# Mutating an antibody Fv against ATP synthase subunit delta

The target was subunit delta of the ATP synthase from Desulfofervidus auxilii, or possibly one domain of it.

Target sequence: MIGIGIARRYATALFKVGLEDNKVEEYGKELKEITDFLEANKDLKSYLITPLFEKSLRKQVLETILEKANLSEIMKRFLTLLFDKKRLLYLKDIFNYYATLLDEYKGICRAELISAVSLTDDILEAIKARLKEVTGKKEVVLEIKEDPQLIGGVVTKIGDMVYDGSIRRQLNILKENLKRGEV

Starting Fv: VH: EVQLVESGGDLVKPGGSLKLSCAASGFTSSDDLMSWVRQTPDKRLEWVATIWQAMGFTYYPDTVKGRFTISRDNAKNTLYLQMSSLKSEDTAMYYCTREPDDEEEDTDGFDYWGQGTSVTVSS VL: NIMMTQSPSSLAVSAGEKVTMNCKSSQSLFLSNFNANVLAWYQQKPGQSPKLLIYWASNRASGVPDRFTGSGSGTDFTLTISSVQTEDLAVYYCHQNLRYFTWTFGGGTKLEIK

In silico complex, binder last:
């Protein structure tokens, strides 16, 4: 994917500034808010990113948005830098990676559960309990998606790991990981 | 074509100081990531410093933090590594490396390496 | 820190043979947001500096022959040379960039040609 290193560099740099300022959560919240705003206003996002319009006019629009959003000074400087370097188009990828850094900092396991059918609460709690055991994380957040084209079973995505197959098979894999995860 | 040429390696006593240089040619962007990576006598590779001028950041592992300082003179297109409080563990071949800040060459790795300059820390 | 373990530490083969070497990381190197593994391979021939060979686990760097193939995902990665040439005598290093600006390298695999 084009821009993977760019998104990671900018997200990591902002995260390190947040560590120094003791504001990693605040900057993450601000970054989410502006990202969501531009995703909800695609014509405005396109105007800011498209080089067919004068940079000075596009920058004035950005500055107005940033002022109305009541963002921290660091966040205003960061977003202005992204605009000046023509990297604002990576904003969603930057936020998504920043969020993974923040989850890891806070000890959160964020897992995506993709199923062809609805899962019962009992199954969901069993999966959550096993994820806590395997990962050693303090908290598990499940994001549930339905995909009717999925042929049998469930796909579980845990950060950078992917499990596929039946729930029974996934629980067996988790059991094996628990046996090997003694450290 | 990018070329990186290190110099300034020498024999020094423990506790001493040394400044390495890396002359870069073949690119004009101050936005590239520039790093120092060292190879110890047992042939292991270890990252020791990075500068990213676009964001104004310098980075170091704990093993050298506080003792090493990376800097860049953009007018001379030259990267520096100022080393102080040298230890025998700092004995290595020191390489200058580059990672471009360019979406078309985004390899997420060190795509250019110099020839290295040798540092020996011994009594 | 993310530990990178390479095996074997050395091997010797005849020209034309297929070679496989492994790299294991202490953490998964897969970035789900990008569907990519941030794992690189470097080749260091005798008396030379390292050269980028493979990036993102499986992408060949510019000028790298097709006989070099990177594969694997998560914690387990493989470098394969389909038909070894005499100029492939080198030490091969794997390298992770999971958390940008905190790079670590494997200990290397020395390839010798009989």
């Amino acid at each position: 994917m084009i821009g993977i290193g760019i998104a990671r560099r900018y997200a990591t740099a902002l995260f390190k500034v947040g560590l120094e300022d003791n504001k990693v959560e605040e900057y993450g919240k601000e970054l989410k808010e502006i990202t969501d705003f531009l995703e909800a206003n695609k014509d405005l996002k396109s105007y800011l990113i498209t080089p067919l319009f004068e940079k000075s006019l596009r920058k004035q629009v950005l500055e107005t948005i940033l002022e109305k959003a009541n963002l921290s000074e660091i966040m205003k400087r960061f977003l202005t830098l992204l605009f000046d370097k023509k990297r604002l188009l990576y904003l969603k990828d930057i936020f998504n990676y920043y969020a993974t850094l923040l989850d890891e900092y806070k000890g959160i396991c964020r897992a995506e559960l993709i199923s062809a059918v609805s899962l019962t609460d009992d199954i969901l709690e069993a999966i959550k309990a096993r994820l806590k055991e395997v990962t050693g994380k303090k908290e598990v957040v499940l994001e549930i998606k339905e995909d009717p084209q999925l042929i049998g079973g469930v796909v579980t995505k845990i950060g950078d790991m992917v499990y596929d197959g039946s729930i029974r098979r996934q629980l067996n894999i988790l059991k094996e990981n628990l046996k090997r995860g003694e450290v | 074509e990018v070329q990186l040429v290190e110099s300034g390696g020498d024999l020094v006593k423990p506790g001493g100081s040394l400044k390495l240089s890396c002359a870069a040619s073949g690119f004009t962007s101050s936005d590239d990531l520039m790093s120092w990576v060292r190879q110890t006598p047992d042939k292991r590779l270890e990252w020791v410093a990075t500068i990213w001028q676009a964001m104004g950041f310098t980075y170091y592992p704990d093993t050298v933090k506080g003792r090493f300082t990376i800097s860049r003179d953009n007018a001379k297109n030259t990267l520096y590594l100022q080393m102080s409080s040298l230890k025998s563990e700092d004995t290595a071949m020191y390489y200058c490396t580059r990672e471009p800040d360019d979406e078309e060459e985004d390899t997420d790795g060190f795509d250019y390496w110099g020839q290295g300059t040798s540092v020996t820390v011994s009594s | 820190n993310i530990m990178m373990t390479q095996s074997p530490s050395s091997l010797a083969v005849s020209a034309g043979e297929k070679v496989t070497m492994n790299c294991k990381s202490s953490q998964s190197l897969f970035l789900s947001n990008f569907n990519a593994n941030v794992l690189a391979w470097y080749q260091q021939k005798p008396g030379q500096s390292p050269k980028l060979l493979i990036y993102w686990a499986s992408n060949r760097a510019s000028g790298v022959p097709d006989r070099f193939t990177g594969s694997g995902s998560g914690t387990d990665f493989t470098l394969t040379i389909s038909s070894v040439q005499t100029e492939d005598l080198a030490v091969y290093y794997c390298h992770q960039n999971l958390r940008y600006f905190t790079w670590t390298f494997g200990g290397g695999t020395k390839l010798e040609i009989k």

The site was largely helical. It ran along the target's N-terminal helix, which presents Arg8, Arg9 and Lys16, and extended to Phe78, Leu81, Lys85 and Arg87 on one side and Tyr97 and Glu104 on the other.

Every structure and effect described here came from computational prediction, not from measurement. Each mutant was built on and compared with the best design so far, called the template. Antibody residues are marked VH or VL and numbered sequentially along each chain; unmarked residues belong to the target.

## 1. VH Asp101→Ser and VL Ser32→Met

These mutations seemed not to matter for predicted binding. VH Ser101 gave up salt bridges to Arg9 and Arg87 but still hydrogen-bonded to Arg87, which may have compensated. VL Met32 rested against Gly159, replacing a hydrogen bond to its backbone and a contact with Asp160. The starting design remained the template.

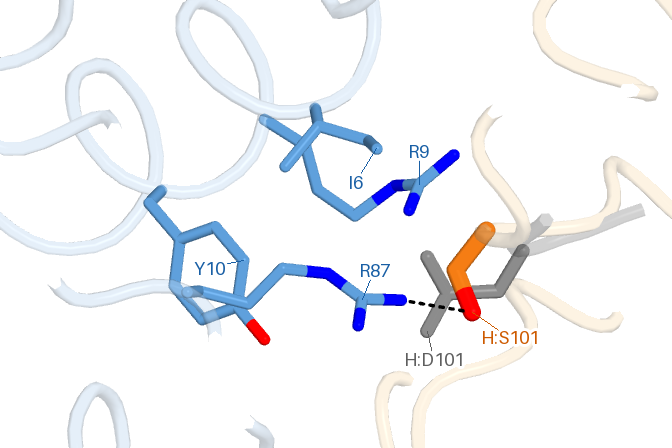
VH Asp101→Ser near Ile6, Arg9, Tyr10 and Arg87, with the old side chain gray, the new one orange and target residues blue. Only one of the repeated predictions is pictured each time, with dashes for its possible hydrogen bonds; the discussion ignores those that don't recur across predictions.

## 2. VH Phe57→Leu and VL Asn97→Glu

Predicted binding after these mutations remained comparable, and neither was kept. VH Leu57 traded contact with Ala13 for Val17, another nonpolar neighbor. VL Glu97 preserved the hydrogen bond to Arg8, which was made through the antibody backbone and so need not depend on the side chain.

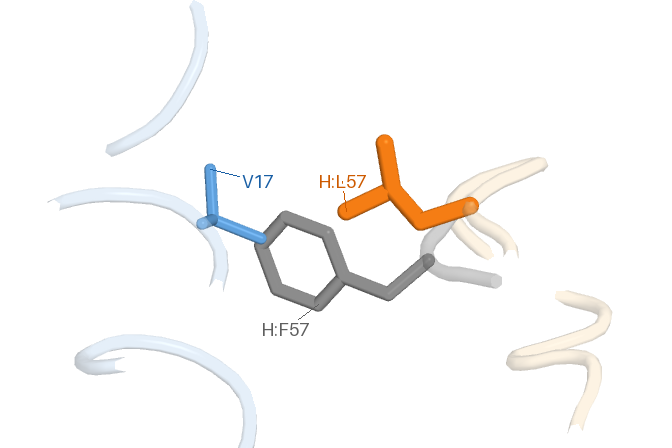
VH Phe57→Leu beside Val17, with the old Fv overlaid on the new pose.

## 3. VH Trp52→Gln and VL Phe30→Lys

Binding was evaluated for this pair, which was predicted to hurt it. VH Trp52 had lain against Arg9 and Tyr10, whereas glutamine only grazed Leu81. VL Lys30 lost the contact with Asp160 despite its complementary charge. Removing either aromatic surface could have been responsible, and the template stayed.

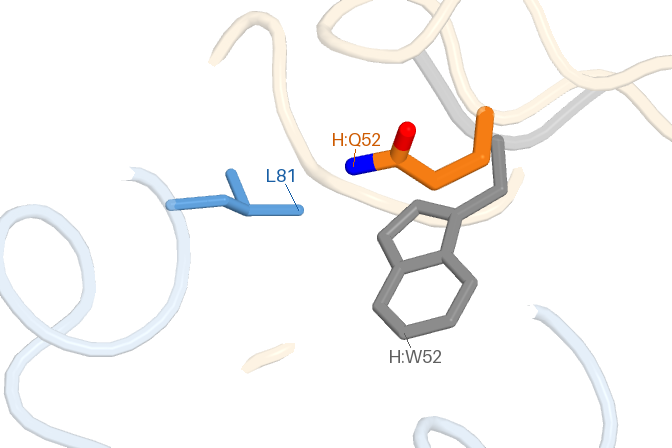
VH Trp52→Gln near Leu81, with the old Fv overlaid on the new pose.

## 4. VH Asp31→Gly and VH Asp101→Glu

This pair appeared to make little difference to modelled binding and was set aside. VH Gly31 could not keep the salt bridge to Lys85, but VH Asp32 formed one. So did VH Glu101, which abandoned Arg9 and Arg87. With several acids near several bases, the charges apparently could change partners cheaply.

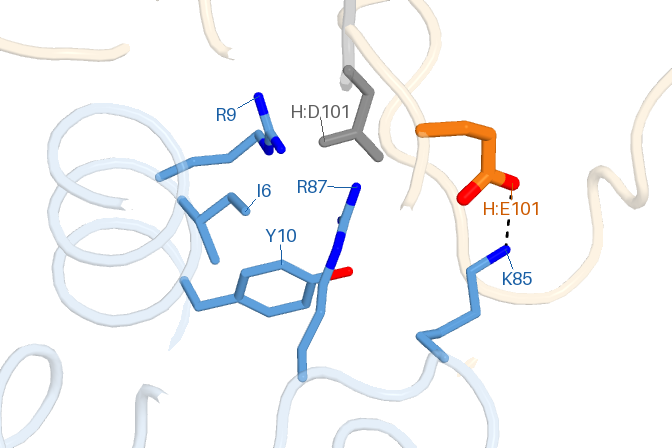
VH Asp101→Glu among Ile6, Arg9, Tyr10, Lys85 and Arg87.

## 5. VL Phe30→Leu and VL Tyr100→Phe

Predicted binding deteriorated after these mutations, so both were dropped. VL Leu30 hardly reached Asp160. VL Phe100 still met Arg9 and Thr12 but, lacking the tyrosine hydroxyl, lost the hydrogen bond to Arg9, and its contact with Arg8 went too. Either conservative change might have loosened the fit.

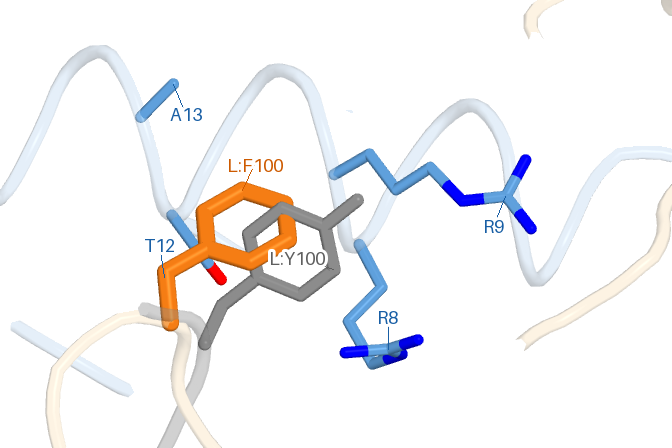
VL Tyr100→Phe beside Arg8, Arg9, Thr12 and Ala13, with the old Fv overlaid on the new pose.

## 6. VH Tyr59→Ile and VH Asp108→Trp

When evaluated, this mutant neither helped nor hurt computed binding, and the template stayed. VH Ile59 lay against Lys16 as tyrosine had. VH Trp108 lost the salt bridge to Arg8 and found no lasting partner, suggesting that this charge pair was dispensable.

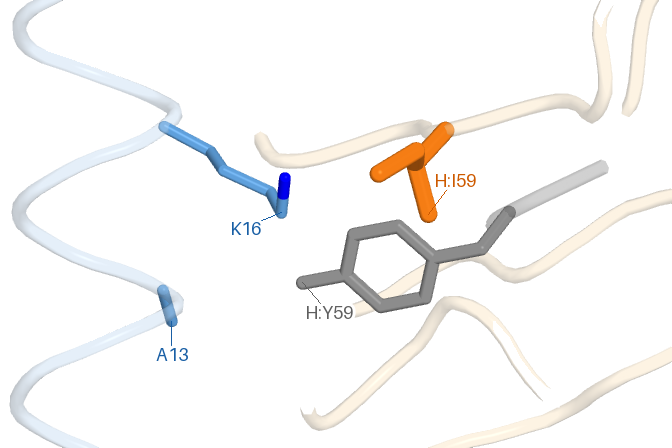
VH Tyr59→Ile near Ala13 and Lys16.

## 7. VL Phe30→Tyr and VL Phe101→Leu

These substitutions seemed to leave predicted binding unaffected and were not retained. VL Leu101 preserved the contacts with Thr12 and Lys16, so a smaller hydrophobic group apparently sufficed. VL Tyr30 kept an aromatic ring, though it only brushed Asp160, much as leucine had.

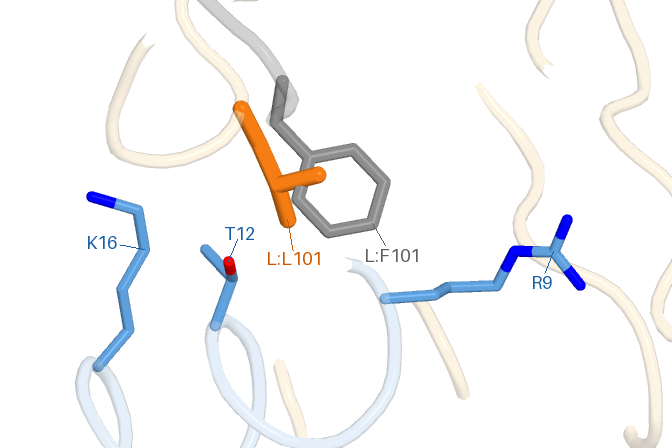
VL Phe101→Leu near Arg9, Thr12 and Lys16.

## 8. VL Phe30→Ile and VL Leu98→Ser

Modelled binding deteriorated with this pair, which was discarded. VL Ile30 lost Asp160, VL Ser98 lost the backbone hydrogen bonds that leucine had made to Arg8 and Tyr97, and the Fv shifted on the target. Serine has the same backbone groups, so the loss probably reflected altered loop placement.

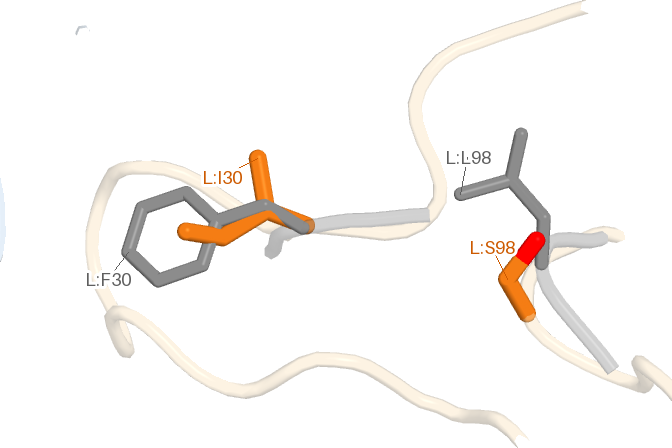
VL Leu98→Ser and VL Phe30→Ile, with the old Fv overlaid on the new pose and no target residue close enough to draw.

## 9. VL Leu29→Arg and VL Tyr100→Met

Evaluation of this pair predicted severe harm to binding, and the template stayed. VL Leu29 had made no stable target contact, while VL Tyr100 had touched Arg8, Arg9 and Thr12. The mutant could not be placed reliably, so its contacts offered no explanation. Losing the tyrosine or disturbing CDR-L1 with a charge were both plausible causes.

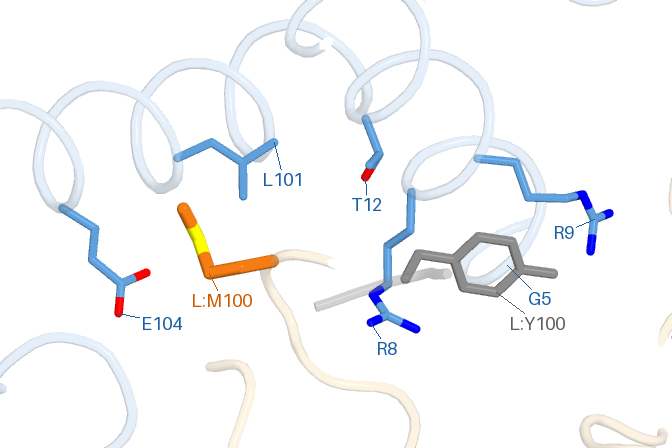
VL Tyr100→Met, overlaid on the template's pose, near Gly5, Arg8, Arg9, Thr12, Leu101 and Glu104.

## 10. VH Asp106→Gln and VL Asn33→Gly

These mutations seemed neutral for predicted binding and were left behind. VH Gln106 exchanged hydrogen bonds to the backbone of Ile4 and Gly5 for contact with Ile6. VL Gly33 lost the hydrogen bond to the Asn96 backbone. A new salt bridge from VH Glu103 to Arg87 may have offset the losses.

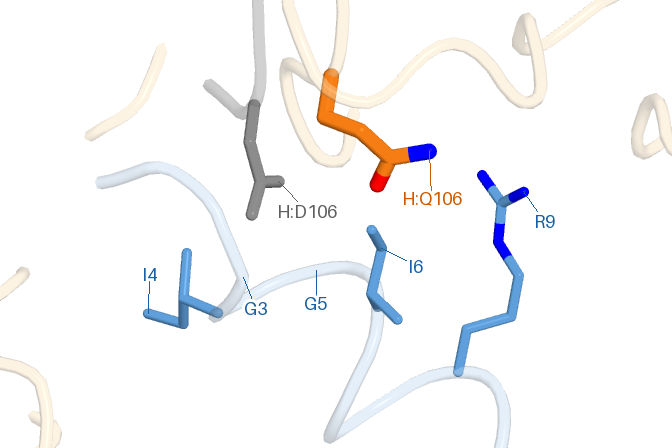
VH Asp106→Gln beside Gly3, Ile4, Gly5, Ile6 and Arg9.

## 11. VH Trp52→Asp and VH Asp106→Tyr

Computed binding remained comparable after this pair, leaving the template unchanged. VH Tyr106 disengaged from the target. VH Asp52 replaced the tryptophan's packing with a salt bridge to Arg9. Unlike glutamine in mutant 3, it still engaged that arginine, which may explain why it was tolerated.

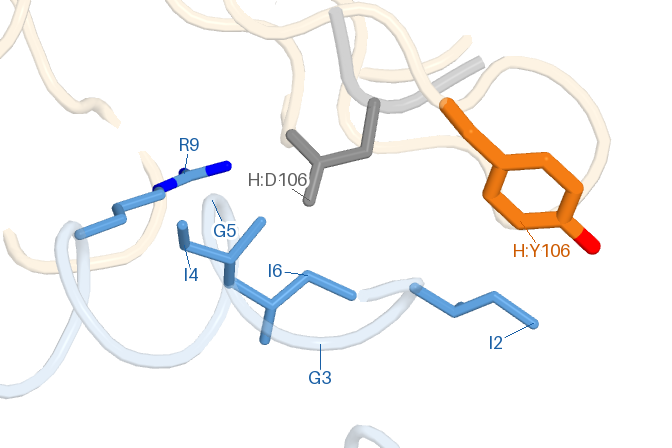
VH Asp106→Tyr near Ile2, Gly3, Ile4, Gly5, Ile6 and Arg9.

## 12. VH Pro100→Trp and VL Val38→Tyr

This pair was evaluated and predicted to hurt binding badly, so it was rejected. VH Trp100, like proline, only skimmed Arg9. VL Tyr38 went from valine's marginal touch on Arg8 to packing against Ile4 and Arg8, while VH Trp52 lost Arg9. These contacts did not explain so large a decline, though crowding or loss of proline's rigidity may have contributed.

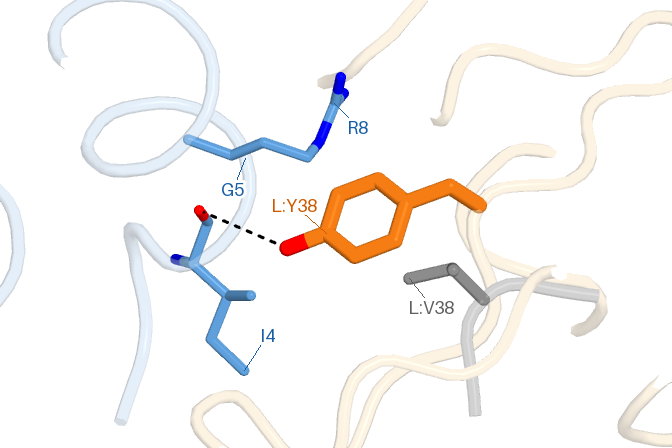
VL Val38→Tyr beside Ile4, Gly5 and Arg8.

## 13. VH Asp31→Gln and VH Met55→Phe

These mutations seemed to help predicted binding, and the mutant became the template. VH Met55 had touched Tyr10, Ala13, Phe78 and Leu81. Phenylalanine kept Ala13 and Phe78 and instead reached Leu14, Val17 and Ile74, a hydrophobic patch suited to a broad ring. VH Gln31 left Lys85 to VH Asp32, touching Leu81 and hydrogen-bonding to Asp84. Either mutation could have supplied the gain.

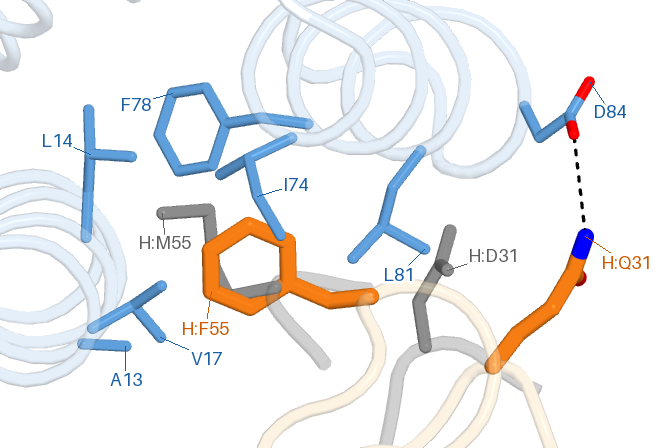
VH Met55→Phe and VH Asp31→Gln with Ala13, Leu14, Val17, Ile74, Phe78, Leu81 and Asp84, the old Fv overlaid on the new pose.

## 14. VH Phe57→Ala and VL Asn33→Gln

Predicted binding improved after this pair, and both were carried forward. In the template, VL Asn33 had contacted Asp160. The longer glutamine hydrogen-bonded to the backbone of Asp93 and Tyr97 and nestled against Asn96 and Tyr97. VH Ala57 surrendered contacts with Ala13, Lys16 and Val17. The glutamine's reach was a plausible source of the gain, but it was not tested alone.

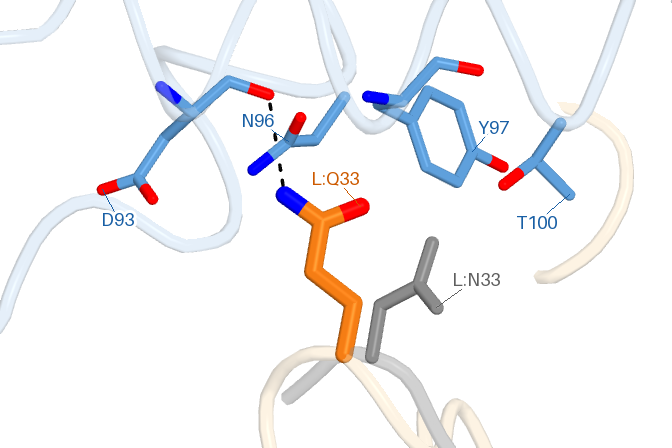
VL Asn33→Gln beside Asp93, Asn96, Tyr97 and Thr100, with the old Fv overlaid on the new pose.

## 15. VH Glu103→Thr and VH Asp106→Glu

Evaluation indicated that this pair hurt modelled binding, and it was dropped. The shorter VH Thr103 lost contact with Ile6 and the hydrogen bond to Tyr90. VH Glu106 bonded to the Gly3 backbone, giving up aspartate's hydrogen bonds to Gly5 and Ile6 and its salt bridge to Arg9. VH position 106 had tolerated changes on the earlier template, so threonine or the combination may have been responsible.

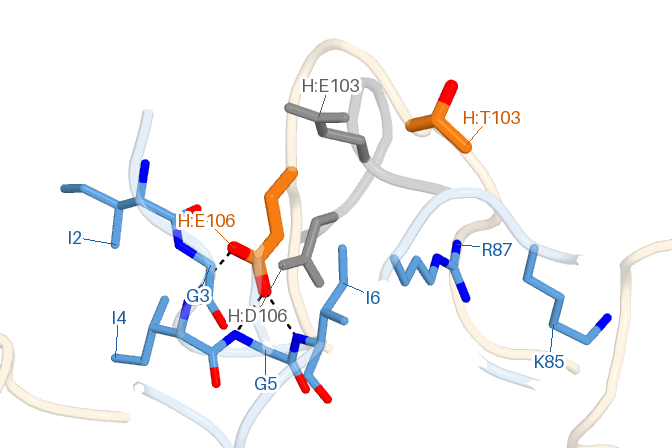
VH Asp106→Glu and VH Glu103→Thr near Ile2, Gly3, Ile4, Gly5, Ile6, Lys85 and Arg87.

## 16. VH Trp52→Phe and VH Ala54→Val

This pair appeared to benefit predicted binding and gave a new template. VH Phe52 kept Arg9 and Ala13, exchanging Tyr10 for Thr12. Where alanine had just grazed Leu81, VH Val54 fitted against Tyr10, Ala13, Phe78 and Leu81, and VH Phe55 gained Ile74 and Arg77. The smaller ring may have made room for valine to fill this nonpolar surface.

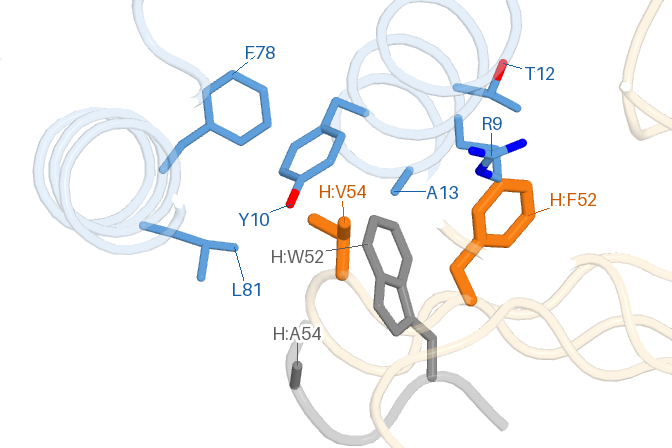
VH Trp52→Phe and VH Ala54→Val among Arg9, Tyr10, Thr12, Ala13, Phe78 and Leu81.

## 17. VL Arg99→Leu and VL Phe101→Thr

Computed binding stayed comparable after these mutations, and neither was kept. VL Leu99 lost the Tyr97 contacts and merely leaned on Glu104 instead of forming a salt bridge. VL Thr101 let go of Thr12 and Leu101. Both side chains were apparently replaceable, although VL Gln33 also changed partners, bonding to Thr100.

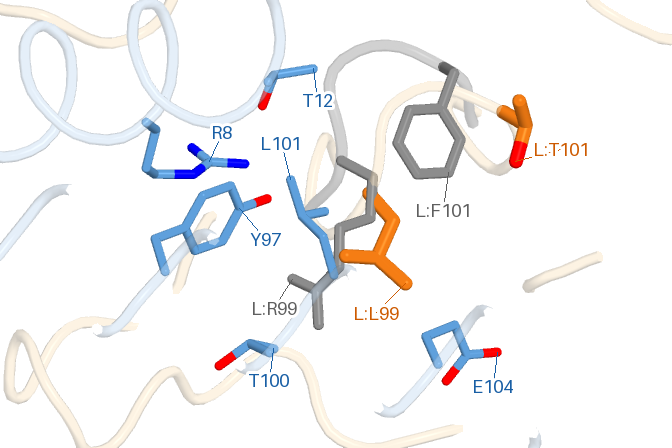
VL Arg99→Leu and VL Phe101→Thr near Arg8, Thr12, Tyr97, Thr100, Leu101 and Glu104.

## The resulting design

Mutant 16 was the best overall, with a confidently modelled interface and predicted binding far better than at the start. It carried VH Asp31→Gln, Trp52→Phe, Ala54→Val, Met55→Phe and Phe57→Ala, together with VL Asn33→Gln.

Final Fv: VH: EVQLVESGGDLVKPGGSLKLSCAASGFTSSQDLMSWVRQTPDKRLEWVATIFQVFGATYYPDTVKGRFTISRDNAKNTLYLQMSSLKSEDTAMYYCTREPDDEEEDTDGFDYWGQGTSVTVSS VL: NIMMTQSPSSLAVSAGEKVTMNCKSSQSLFLSQFNANVLAWYQQKPGQSPKLLIYWASNRASGVPDRFTGSGSGTDFTLTISSVQTEDLAVYYCHQNLRYFTWTFGGGTKLEIK

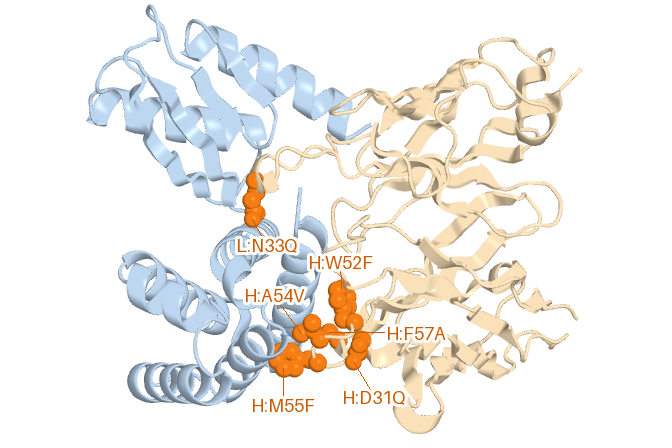
The whole final complex, with the target pale blue, the Fv pale orange and side chains that differ from the start shown as orange spheres.

## What the target wants from a binder

The predictions favored hydrophobic coverage of Tyr10, Ala13, Val17, Ile74, Phe78 and Leu81, supplied by VH Val54 and VH Phe55. Beside them, an aromatic VH Phe52 lay against Arg9, and a small VH Ala57 sufficed. Near Asp93 and Tyr97, they favored the long polar side chain of VL Gln33. All these mutations arrived in pairs, so their individual contributions remained inferences.

Arg8 and Arg9 lay at the heart of the modelled interface, met by VL Tyr100, the CDR-L3 backbone and the acids of CDR-H3. Individual salt bridges were often expendable, and VL positions 99 and 101 tolerated change.

The predictions argued against replacing VL Tyr100 or removing the aromatic ring at VL position 30, since every mutant that did so fared worse. They also disfavored VL Ser98 in the pairing tried, changing VH Glu103 and VH Asp106 together, and adding bulky rings at both VH position 100 and VL position 38.